# Design review: an antibody Fv against a DUF1894 protein

The binder covers a patch of strands, adjoining loops and part of a helix on the DUF1894 domain-containing protein from Candidatus Woesearchaeota archaeon. This surface mixes leucines and isoleucines with acidic and basic side chains.

Target sequence: MIVRRCSTKGAFEAIPEKNINLNLYKIKLKYETIADLPILVLIKYNNYEITCYKNGKLIIRKCEIKEEAEKIANKIYEDAK

Starting design: VH: EVKLLESGPGLVQPSQTLSLTCTVSGFSLKREALSWVRQPPGKGLEWIAAIADEYIILYNSALKSRLSINRDTSKSQVFLKMNSLQTEDTAIYFCTRQSSKERDEYWGPGTMVTVSS VL: DIQMTQSPPSLSASLGDKVTITCQASQDISVDLAWYQQKPGKAPRQLIRYTSESLLGTPSRFSGSGSGRDFSFSISNVASEDIASYYCLQMSDEYTFGAGTKLEIK

The two are predicted to dock like this:
Amino acid sequence: MIVRRCSTKGAFEAIPEKNINLNLYKIKLKYETIADLPILVLIKYNNYEITCYKNGKLIIRKCEIKEEAEKIANKIYEDAK
Amino acid sequence: EVKLLESGPGLVQPSQTLSLTCTVSGFSLKREALSWVRQPPGKGLEWIAAIADEYIILYNSALKSRLSINRDTSKSQVFLKMNSLQTEDTAIYFCTRQSSKERDEYWGPGTMVTVSS
Amino acid sequence: DIQMTQSPPSLSASLGDKVTITCQASQDISVDLAWYQQKPGKAPRQLIRYTSESLLGTPSRFSGSGSGRDFSFSISNVASEDIASYYCLQMSDEYTFGAGTKLEIK
Repeated sequence: MIVRRCSTKGAFEAIPEKNINLNLYKIKLKYETIADLPILVLIKYNNYEITCYKNGKLIIRKCEIKEEAEKIANKIYEDAK
Repeated sequence: EVKLLESGPGLVQPSQTLSLTCTVSGFSLKREALSWVRQPPGKGLEWIAAIADEYIILYNSALKSRLSINRDTSKSQVFLKMNSLQTEDTAIYFCTRQSSKERDEYWGPGTMVTVSS
Repeated sequence: DIQMTQSPPSLSASLGDKVTITCQASQDISVDLAWYQQKPGKAPRQLIRYTSESLLGTPSRFSGSGSGRDFSFSISNVASEDIASYYCLQMSDEYTFGAGTKLEIK
């Protein structure tokens, strides 16, 4: 997993080292869902807003700390199993 | 009470630009995704575009080059533009709010758009 | 692009019948499929999401099943209020509706 800051203020991108098939359905069962669209889901977790792509990419918004973004990403990948 | 209402020009000529507005009430656009779907007379449904926020916009890939979608959350409005209209774009255009396990899906009544010279 | 092949294009049933409509996807879409009802002159209504999850207010006589590429929608005990067109929708990559199935009561 690679976590890097986005050009969008207060956002991080998490990219799995290889493309995965992220189970968006399991994510929706565990998190408040703001939007459910083709190939992605937008969820809320604490004060964070996270876009979860089917290929495993995550956009974690309202997060200013890389280490916190890494923790969130690992939690979401584990919850999708 | 959740409501969605489409408004548009009714009759337009080929090559013109379609501008549609979806006005919503009973919920906040800040927390919801909206889609546009069209239905030519006597035919099936075709999804056009969706917007969840300014960073999350999806288009039907066959139509993408002619489309733009945006919103004004302060006015509770979502806007769709479609350039270079053809007669095949004649349809009823619906806006819809996407369902989740906590919320039902809602549709507007649709607005008829006729593309004819 | 994912194509959806919906069958049959129309069917006629008697009250109380069980009817089945199928959709086949051009590629694996897991369970990312919904079923819609559209009564004449009305907007569509989502009945079932994620293949088999009924929405609030969906009558229990409506059911969905399948996975991967092959999906079915059934109406048990068909009633007169079920006169409508029915559409599948894949939600795996973009949105793609099936061509629809018109249900009539004879």

All structures are computed, and every effect reported reflects a model's assessment of the interface rather than a measurement. Binder residues are marked heavy or light and numbered sequentially along each chain, not by an antibody scheme.

## Step 1. Heavy p.Lys30Ala/p.Ile56Thr, light p.Ser92Gly

Once these changes are made, the binder is predicted to grip about as tightly as the starting design, which remains the working design. In CDR-H2, heavy Ile56 rests against target Leu40, Leu42 and Thr51; threonine keeps the Leu40 contact and hydrogen-bonds to Thr51. Light Gly92 gives up a hydrogen bond to target Lys54, and heavy Lys30 has little contact to lose. Gains and losses may cancel.

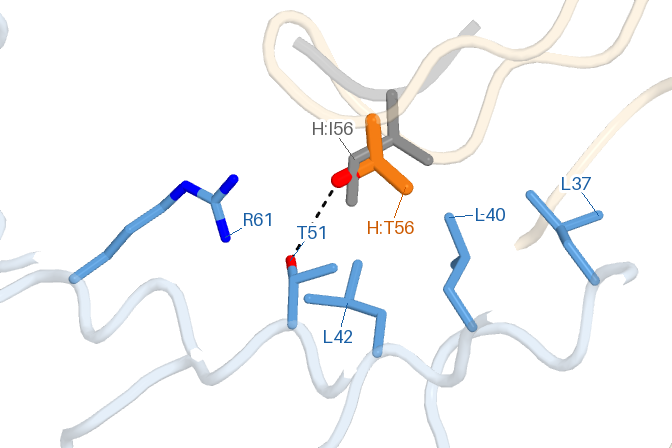
Heavy p.Ile56Thr, with the old side chain gray, the new one orange, and target residues including Leu40, Leu42 and Thr51 blue. Dashes in these pictures mark polar contacts in a single prediction; the description keeps to bonds found in a majority of the models.

## Step 2. Heavy p.Tyr55Ile, light p.Tyr50Asn/p.Ser92Glu

With these installed, the model expects an equivalent binder, and none is kept. Heavy position 55 loses target Thr8. Light Asn50 in CDR-L2 still meets target Tyr25 but lacks tyrosine's hydrogen bonds to Lys28 and Asp36. Light Glu92 may compensate through a salt bridge to target Lys54 and a backbone hydrogen bond with Ile39.

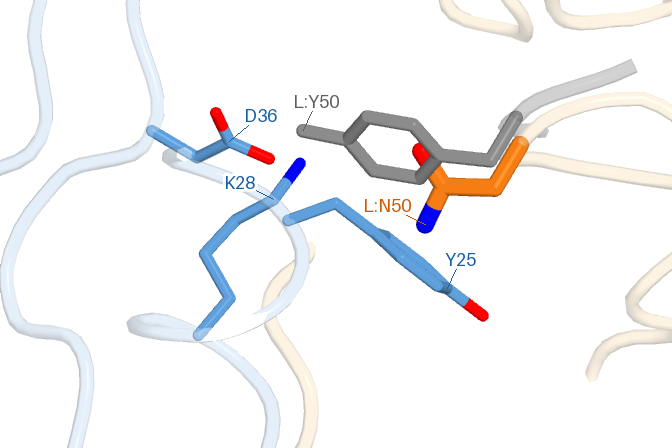
Light p.Tyr50Asn beside target Tyr25, Lys28 and Asp36.

## Step 3. Heavy p.Glu54Tyr

If this change is introduced, the predicted verdict is a large improvement, and it enters the working design. The CDR-H2 glutamate has no stable partner, whereas tyrosine lies against target Leu42, Glu49 and Arg61 and hydrogen-bonds to Glu49. Its ring and hydroxyl plausibly suit this partly greasy, partly charged strand surface. The gain comes even though heavy Asp53 loses its salt bridge to target Arg61 and heavy Ile56 loses some packing.

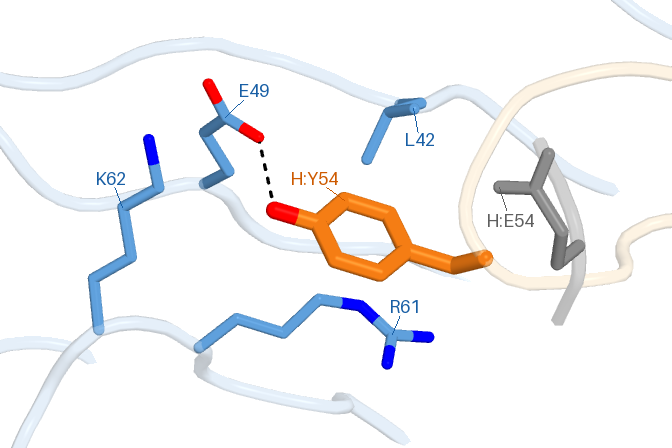
Heavy p.Glu54Tyr with target Leu42, Glu49, Arg61 and Lys62.

## Step 4. Heavy p.Ser100Val/p.Asp104Ala, light p.Asp32Glu

The computed binding verdict for this trio: improved, so all are carried forward. In CDR-H3, heavy Val100 settles against target Thr33, which serine only grazes. The longer light Glu32 in CDR-L1 turns a marginal contact with target Lys54 into a salt bridge. Heavy position 104 stays off the target, while heavy Arg31 gains a salt bridge to target Glu49. No single change can take the credit.

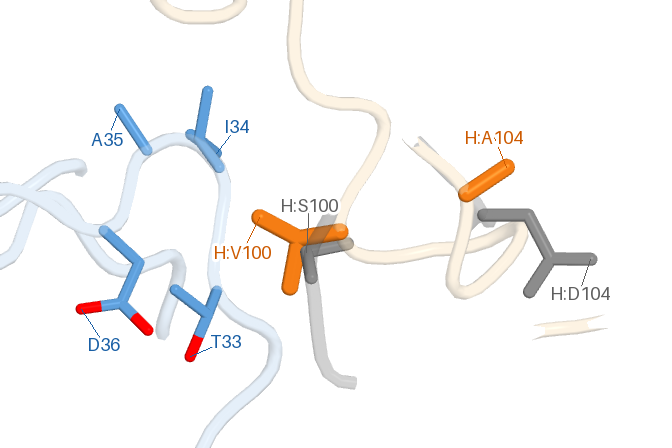
Heavy p.Ser100Val/p.Asp104Ala with target Thr33 through Asp36.

## Step 5. Heavy p.Tyr54Asn, light p.Ser92Lys/p.Tyr95Asn

This combination greatly weakens predicted binding and is dropped. Heavy Asn54 makes none of the tyrosine's contacts, a likely cause given step 3. The CDR-L3 changes may contribute: light Lys92 keeps only the backbone hydrogen bond to target Lys54, although light Asn95 still meets target Pro38.

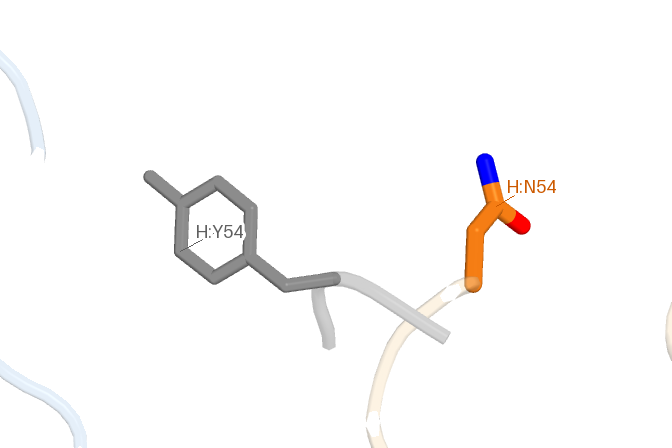
Heavy p.Tyr54Asn, with the old binder laid onto the new pose and no target residue near enough to draw.

## Step 6. Light p.Asp93Asn

The p.Asp93Asn form is modelled to grip about as tightly, and the working design stands. Acid and amide alike only brush target Pro38 and Ile39, so this CDR-L3 charge seems to matter little.

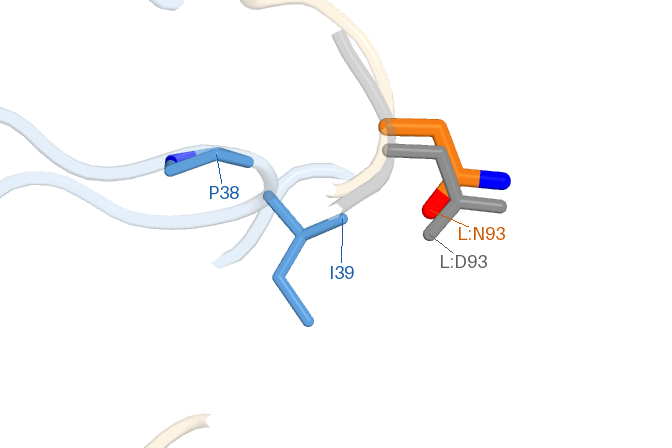
Light p.Asp93Asn near target Pro38 and Ile39.

## Step 7. Heavy p.Asp53Ala/p.Tyr54Lys/p.Leu58Thr

Once these changes are made, the predicted grip is far looser, and they are set aside. Heavy Ala53 removes an acid near target Glu49, and heavy Thr58 keeps target Leu37 while trading Pro38 for Leu40. Heavy Lys54 finds no lasting contact, suggesting that a positive charge cannot stand in for the ring.

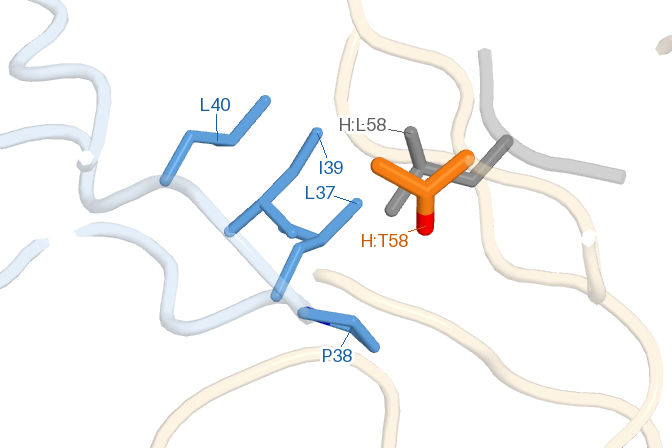
Heavy p.Leu58Thr with target Leu37 through Leu40.

## Step 8. Heavy p.Tyr54Arg/p.Val100Ile, light p.Ser92Ile/p.Tyr95Gly

With these installed, the model expects a far inferior binder, and none is retained. Heavy Ile100 adds contact with target Asp36, but heavy Arg54 loses the tyrosine's hold on the strands. Light Ile92 replaces hydrogen bonds to target Lys54 with packing, and light Gly95 hardly reaches target Pro38. The whole pose also moves, making blame hard to assign.

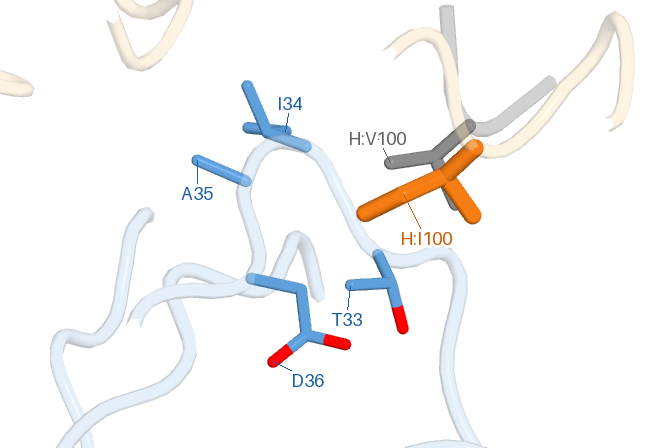
Heavy p.Val100Ile beside target Thr33 through Asp36.

## Step 9. Heavy p.Gln98Tyr

If this change is introduced, predicted binding is essentially unchanged, so glutamine stays. Heavy Gln98 in CDR-H3 leans on target Asp36 and hydrogen-bonds to its backbone; tyrosine only skims it. A salt bridge gained between light Arg49 and that aspartate may offset the loss.

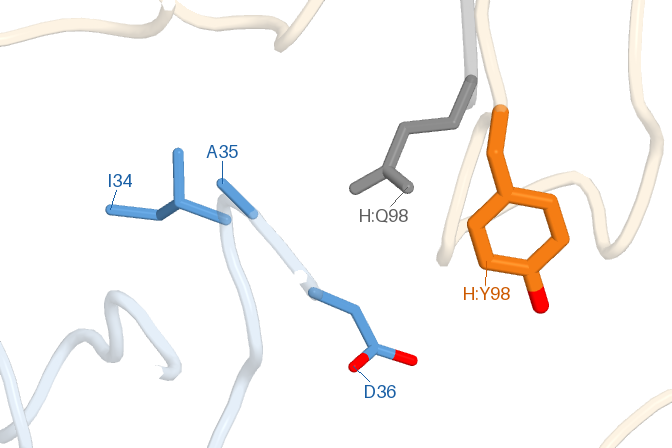
Heavy p.Gln98Tyr with target Ile34, Ala35 and Asp36.

## Step 10. Light p.Ser92Glu

The computed verdict for p.Ser92Glu alone: steady, and it is not adopted here. Glutamate replaces serine's hydrogen bonds to target Lys54 with a salt bridge and adds a backbone bond to Ile39. Meanwhile light Glu32 switches from target Lys54 to Lys28, close to the like-charged Asp36. The lysine may simply be exchanging one acidic partner for another.

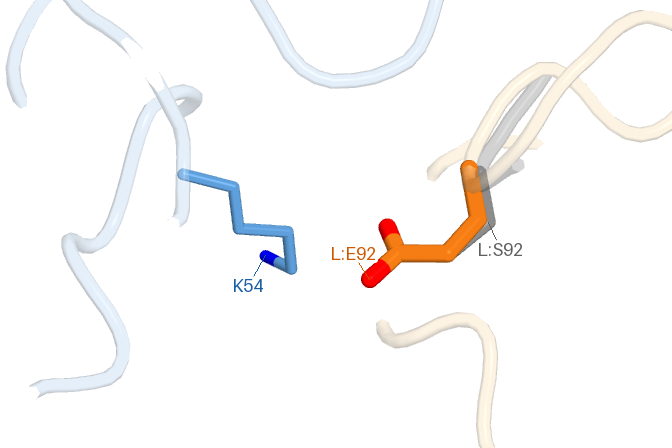
Light p.Ser92Glu beside target Lys54.

## Step 11. Heavy p.Ala33Leu/p.Leu58Tyr, light p.Met91Ser/p.Ser92Glu

This set strengthens predicted binding and joins the working design. Heavy Leu33 in CDR-H1 puts a larger hydrophobic group on target Leu37, while heavy Tyr58 largely gives up leucine's contacts with target Leu37 and Pro38. Heavy Ile56 gains packing against target Leu37 and Leu42. Light position 91 remains peripheral, and light Glu92 pairs with target Lys54. Since that change is neutral alone, repacking around target Leu37 is a plausible but unisolated explanation.

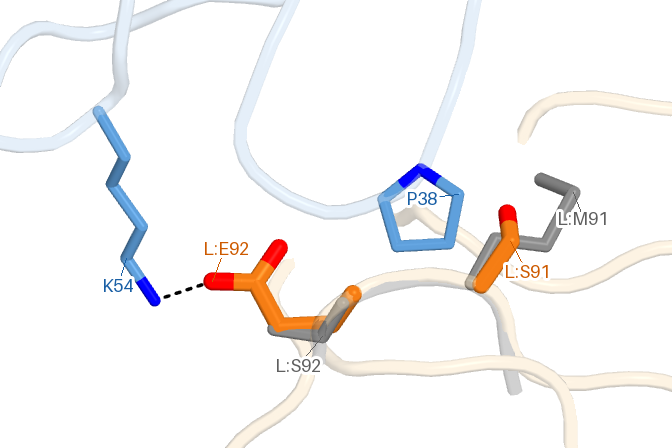
Light p.Met91Ser/p.Ser92Glu with target Pro38 and Lys54.

## Step 12. Light p.Tyr95Asn

The p.Tyr95Asn form is predicted to grip less tightly and is discarded. Both side chains sit against target Pro38, so the direct contact does not explain the drop. Heavy Ile56 loses target Leu37, hinting that the ring supports neighbouring packing.

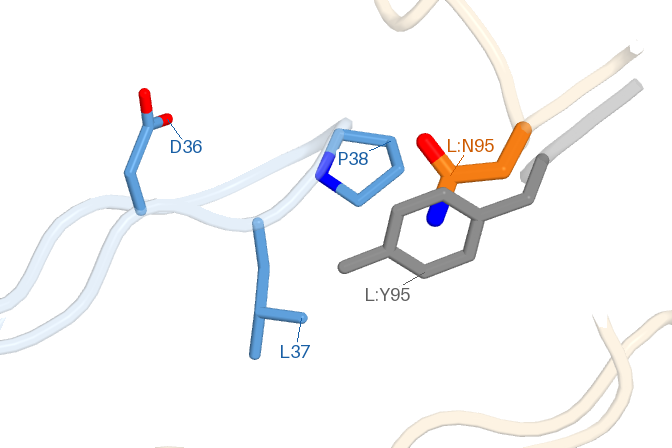
Light p.Tyr95Asn near target Asp36, Leu37 and Pro38.

## Step 13. Heavy p.Asp53Glu/p.Tyr54Ser/p.Val100Ile, light p.Tyr50Pro

Once these changes are made, the modelled grip is far looser, and the working design stands. Heavy Ser54 loses the strand contacts, while light Pro50 loses target Lys28 and Asp36 and only grazes Tyr25. Heavy Glu53 brushes target Leu42 and heavy Ile100 adds target Ala35, apparently too little to make up for the missing rings.

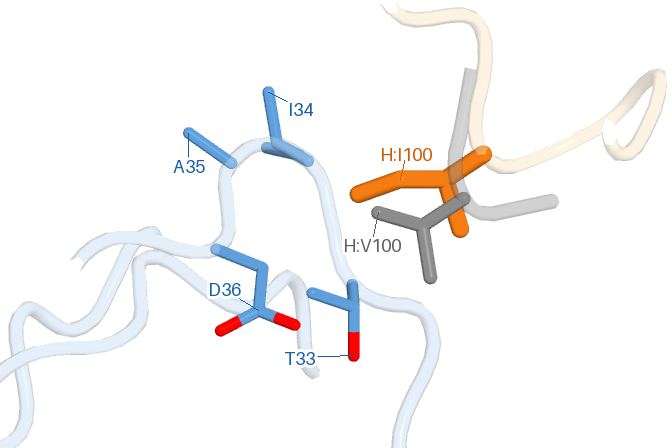
Heavy p.Val100Ile with target Thr33, Ile34, Ala35 and Asp36.

## Step 14. Light p.Tyr95Leu

With p.Tyr95Leu installed, the model expects an inferior binder, so tyrosine stays. Leucine still meets target Pro38, but heavy Ile56 again loses target Leu37, and heavy Gln98 releases target Asp36. Polar and aliphatic replacements both fall short, suggesting that tyrosine's size or shape matters more than hydrophobicity alone.

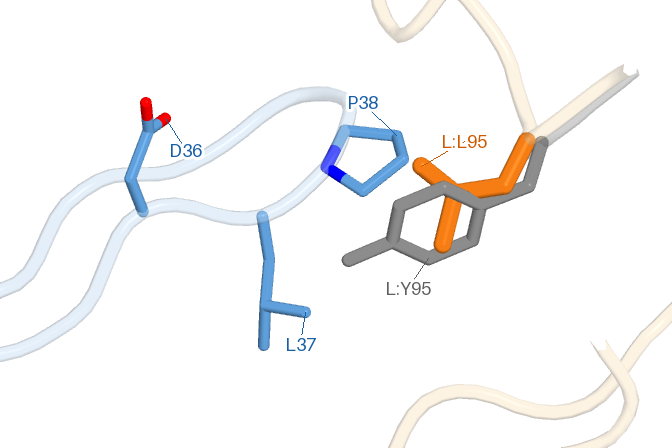
Light p.Tyr95Leu near target Asp36, Leu37 and Pro38.

## Step 15. Light p.Val31Pro

If this change is introduced, the predicted verdict is no real change, and valine is kept. Both compact, nonpolar residues rest on target Tyr25, which probably explains the tolerance in CDR-L1.

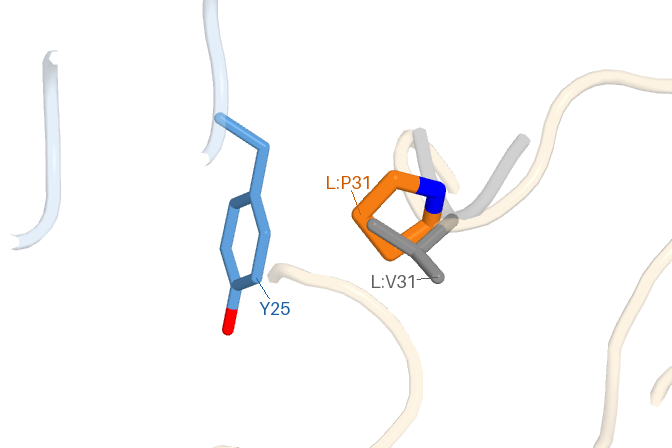
Light p.Val31Pro beside target Tyr25.

## Step 16. Heavy p.Tyr54Ser/p.Val100Glu, light p.Val31Trp

The computed verdict for this group: greatly worsened, and nothing is carried forward. Heavy Ser54 again lacks the tyrosine's contacts. Heavy Glu100 keeps target Thr33 but brings negative charge near Asp36, and the bulky light Trp31 loses target Tyr25. Each could contribute.

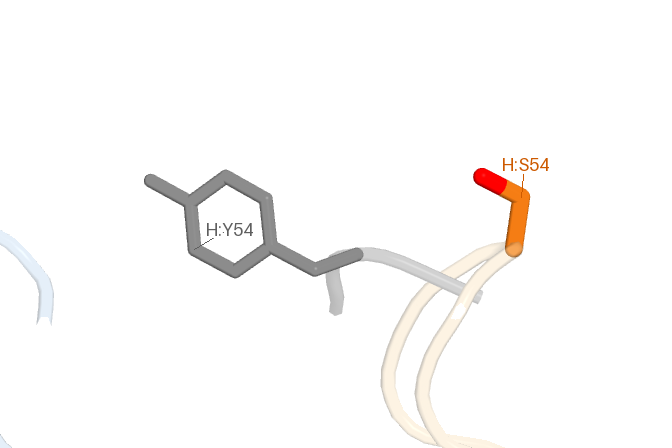
Heavy p.Tyr54Ser, with the old binder overlaid on the new pose and no target residue close enough to show.

## The resulting design and what the target favors

The best design overall is that of step 11, predicted to bind far better than the start, with a confidently modelled interface. It carries heavy p.Ala33Leu/p.Glu54Tyr/p.Leu58Tyr/p.Ser100Val/p.Asp104Ala and light p.Asp32Glu/p.Met91Ser/p.Ser92Glu.

Final design: VH: EVKLLESGPGLVQPSQTLSLTCTVSGFSLKRELLSWVRQPPGKGLEWIAAIADYYIIYYNSALKSRLSINRDTSKSQVFLKMNSLQTEDTAIYFCTRQSVKERAEYWGPGTMVTVSS VL: DIQMTQSPPSLSASLGDKVTITCQASQDISVELAWYQQKPGKAPRQLIRYTSESLLGTPSRFSGSGSGRDFSFSISNVASEDIASYYCLQSEDEYTFGAGTKLEIK

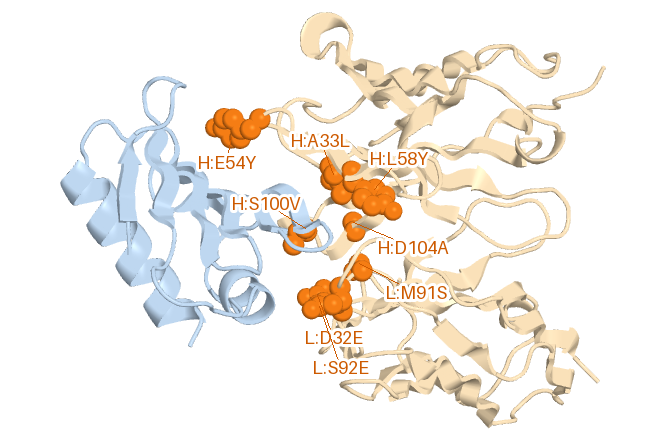
The final complex, with the target pale blue, the binder pale orange and side chains that differ from the start as orange spheres.

The predictions most clearly favor two tyrosines, each tested by single changes: heavy Tyr54 against target Leu42, Glu49 and Arg61, and light Tyr95 against target Pro38. With less certainty, because the changes come in groups, they favor hydrophobic heavy Leu33 beside the unchanged heavy Ile56 on target Leu37, and heavy Val100 on target Thr33. Acids at light 32 and 92 pair with target Lys28 and Lys54, though the second brings no predicted gain alone.

The predictions argue against replacing either tyrosine. Every combination with asparagine, lysine, arginine or serine at heavy 54 fares far worse, always alongside other changes. An acid at heavy 100, proline at light 50 and tryptophan at light 31 are suspect but untested alone. Light 93 tolerates an amide, light 31 a proline and heavy 98 a tyrosine, so these positions appear to leave some room for variation.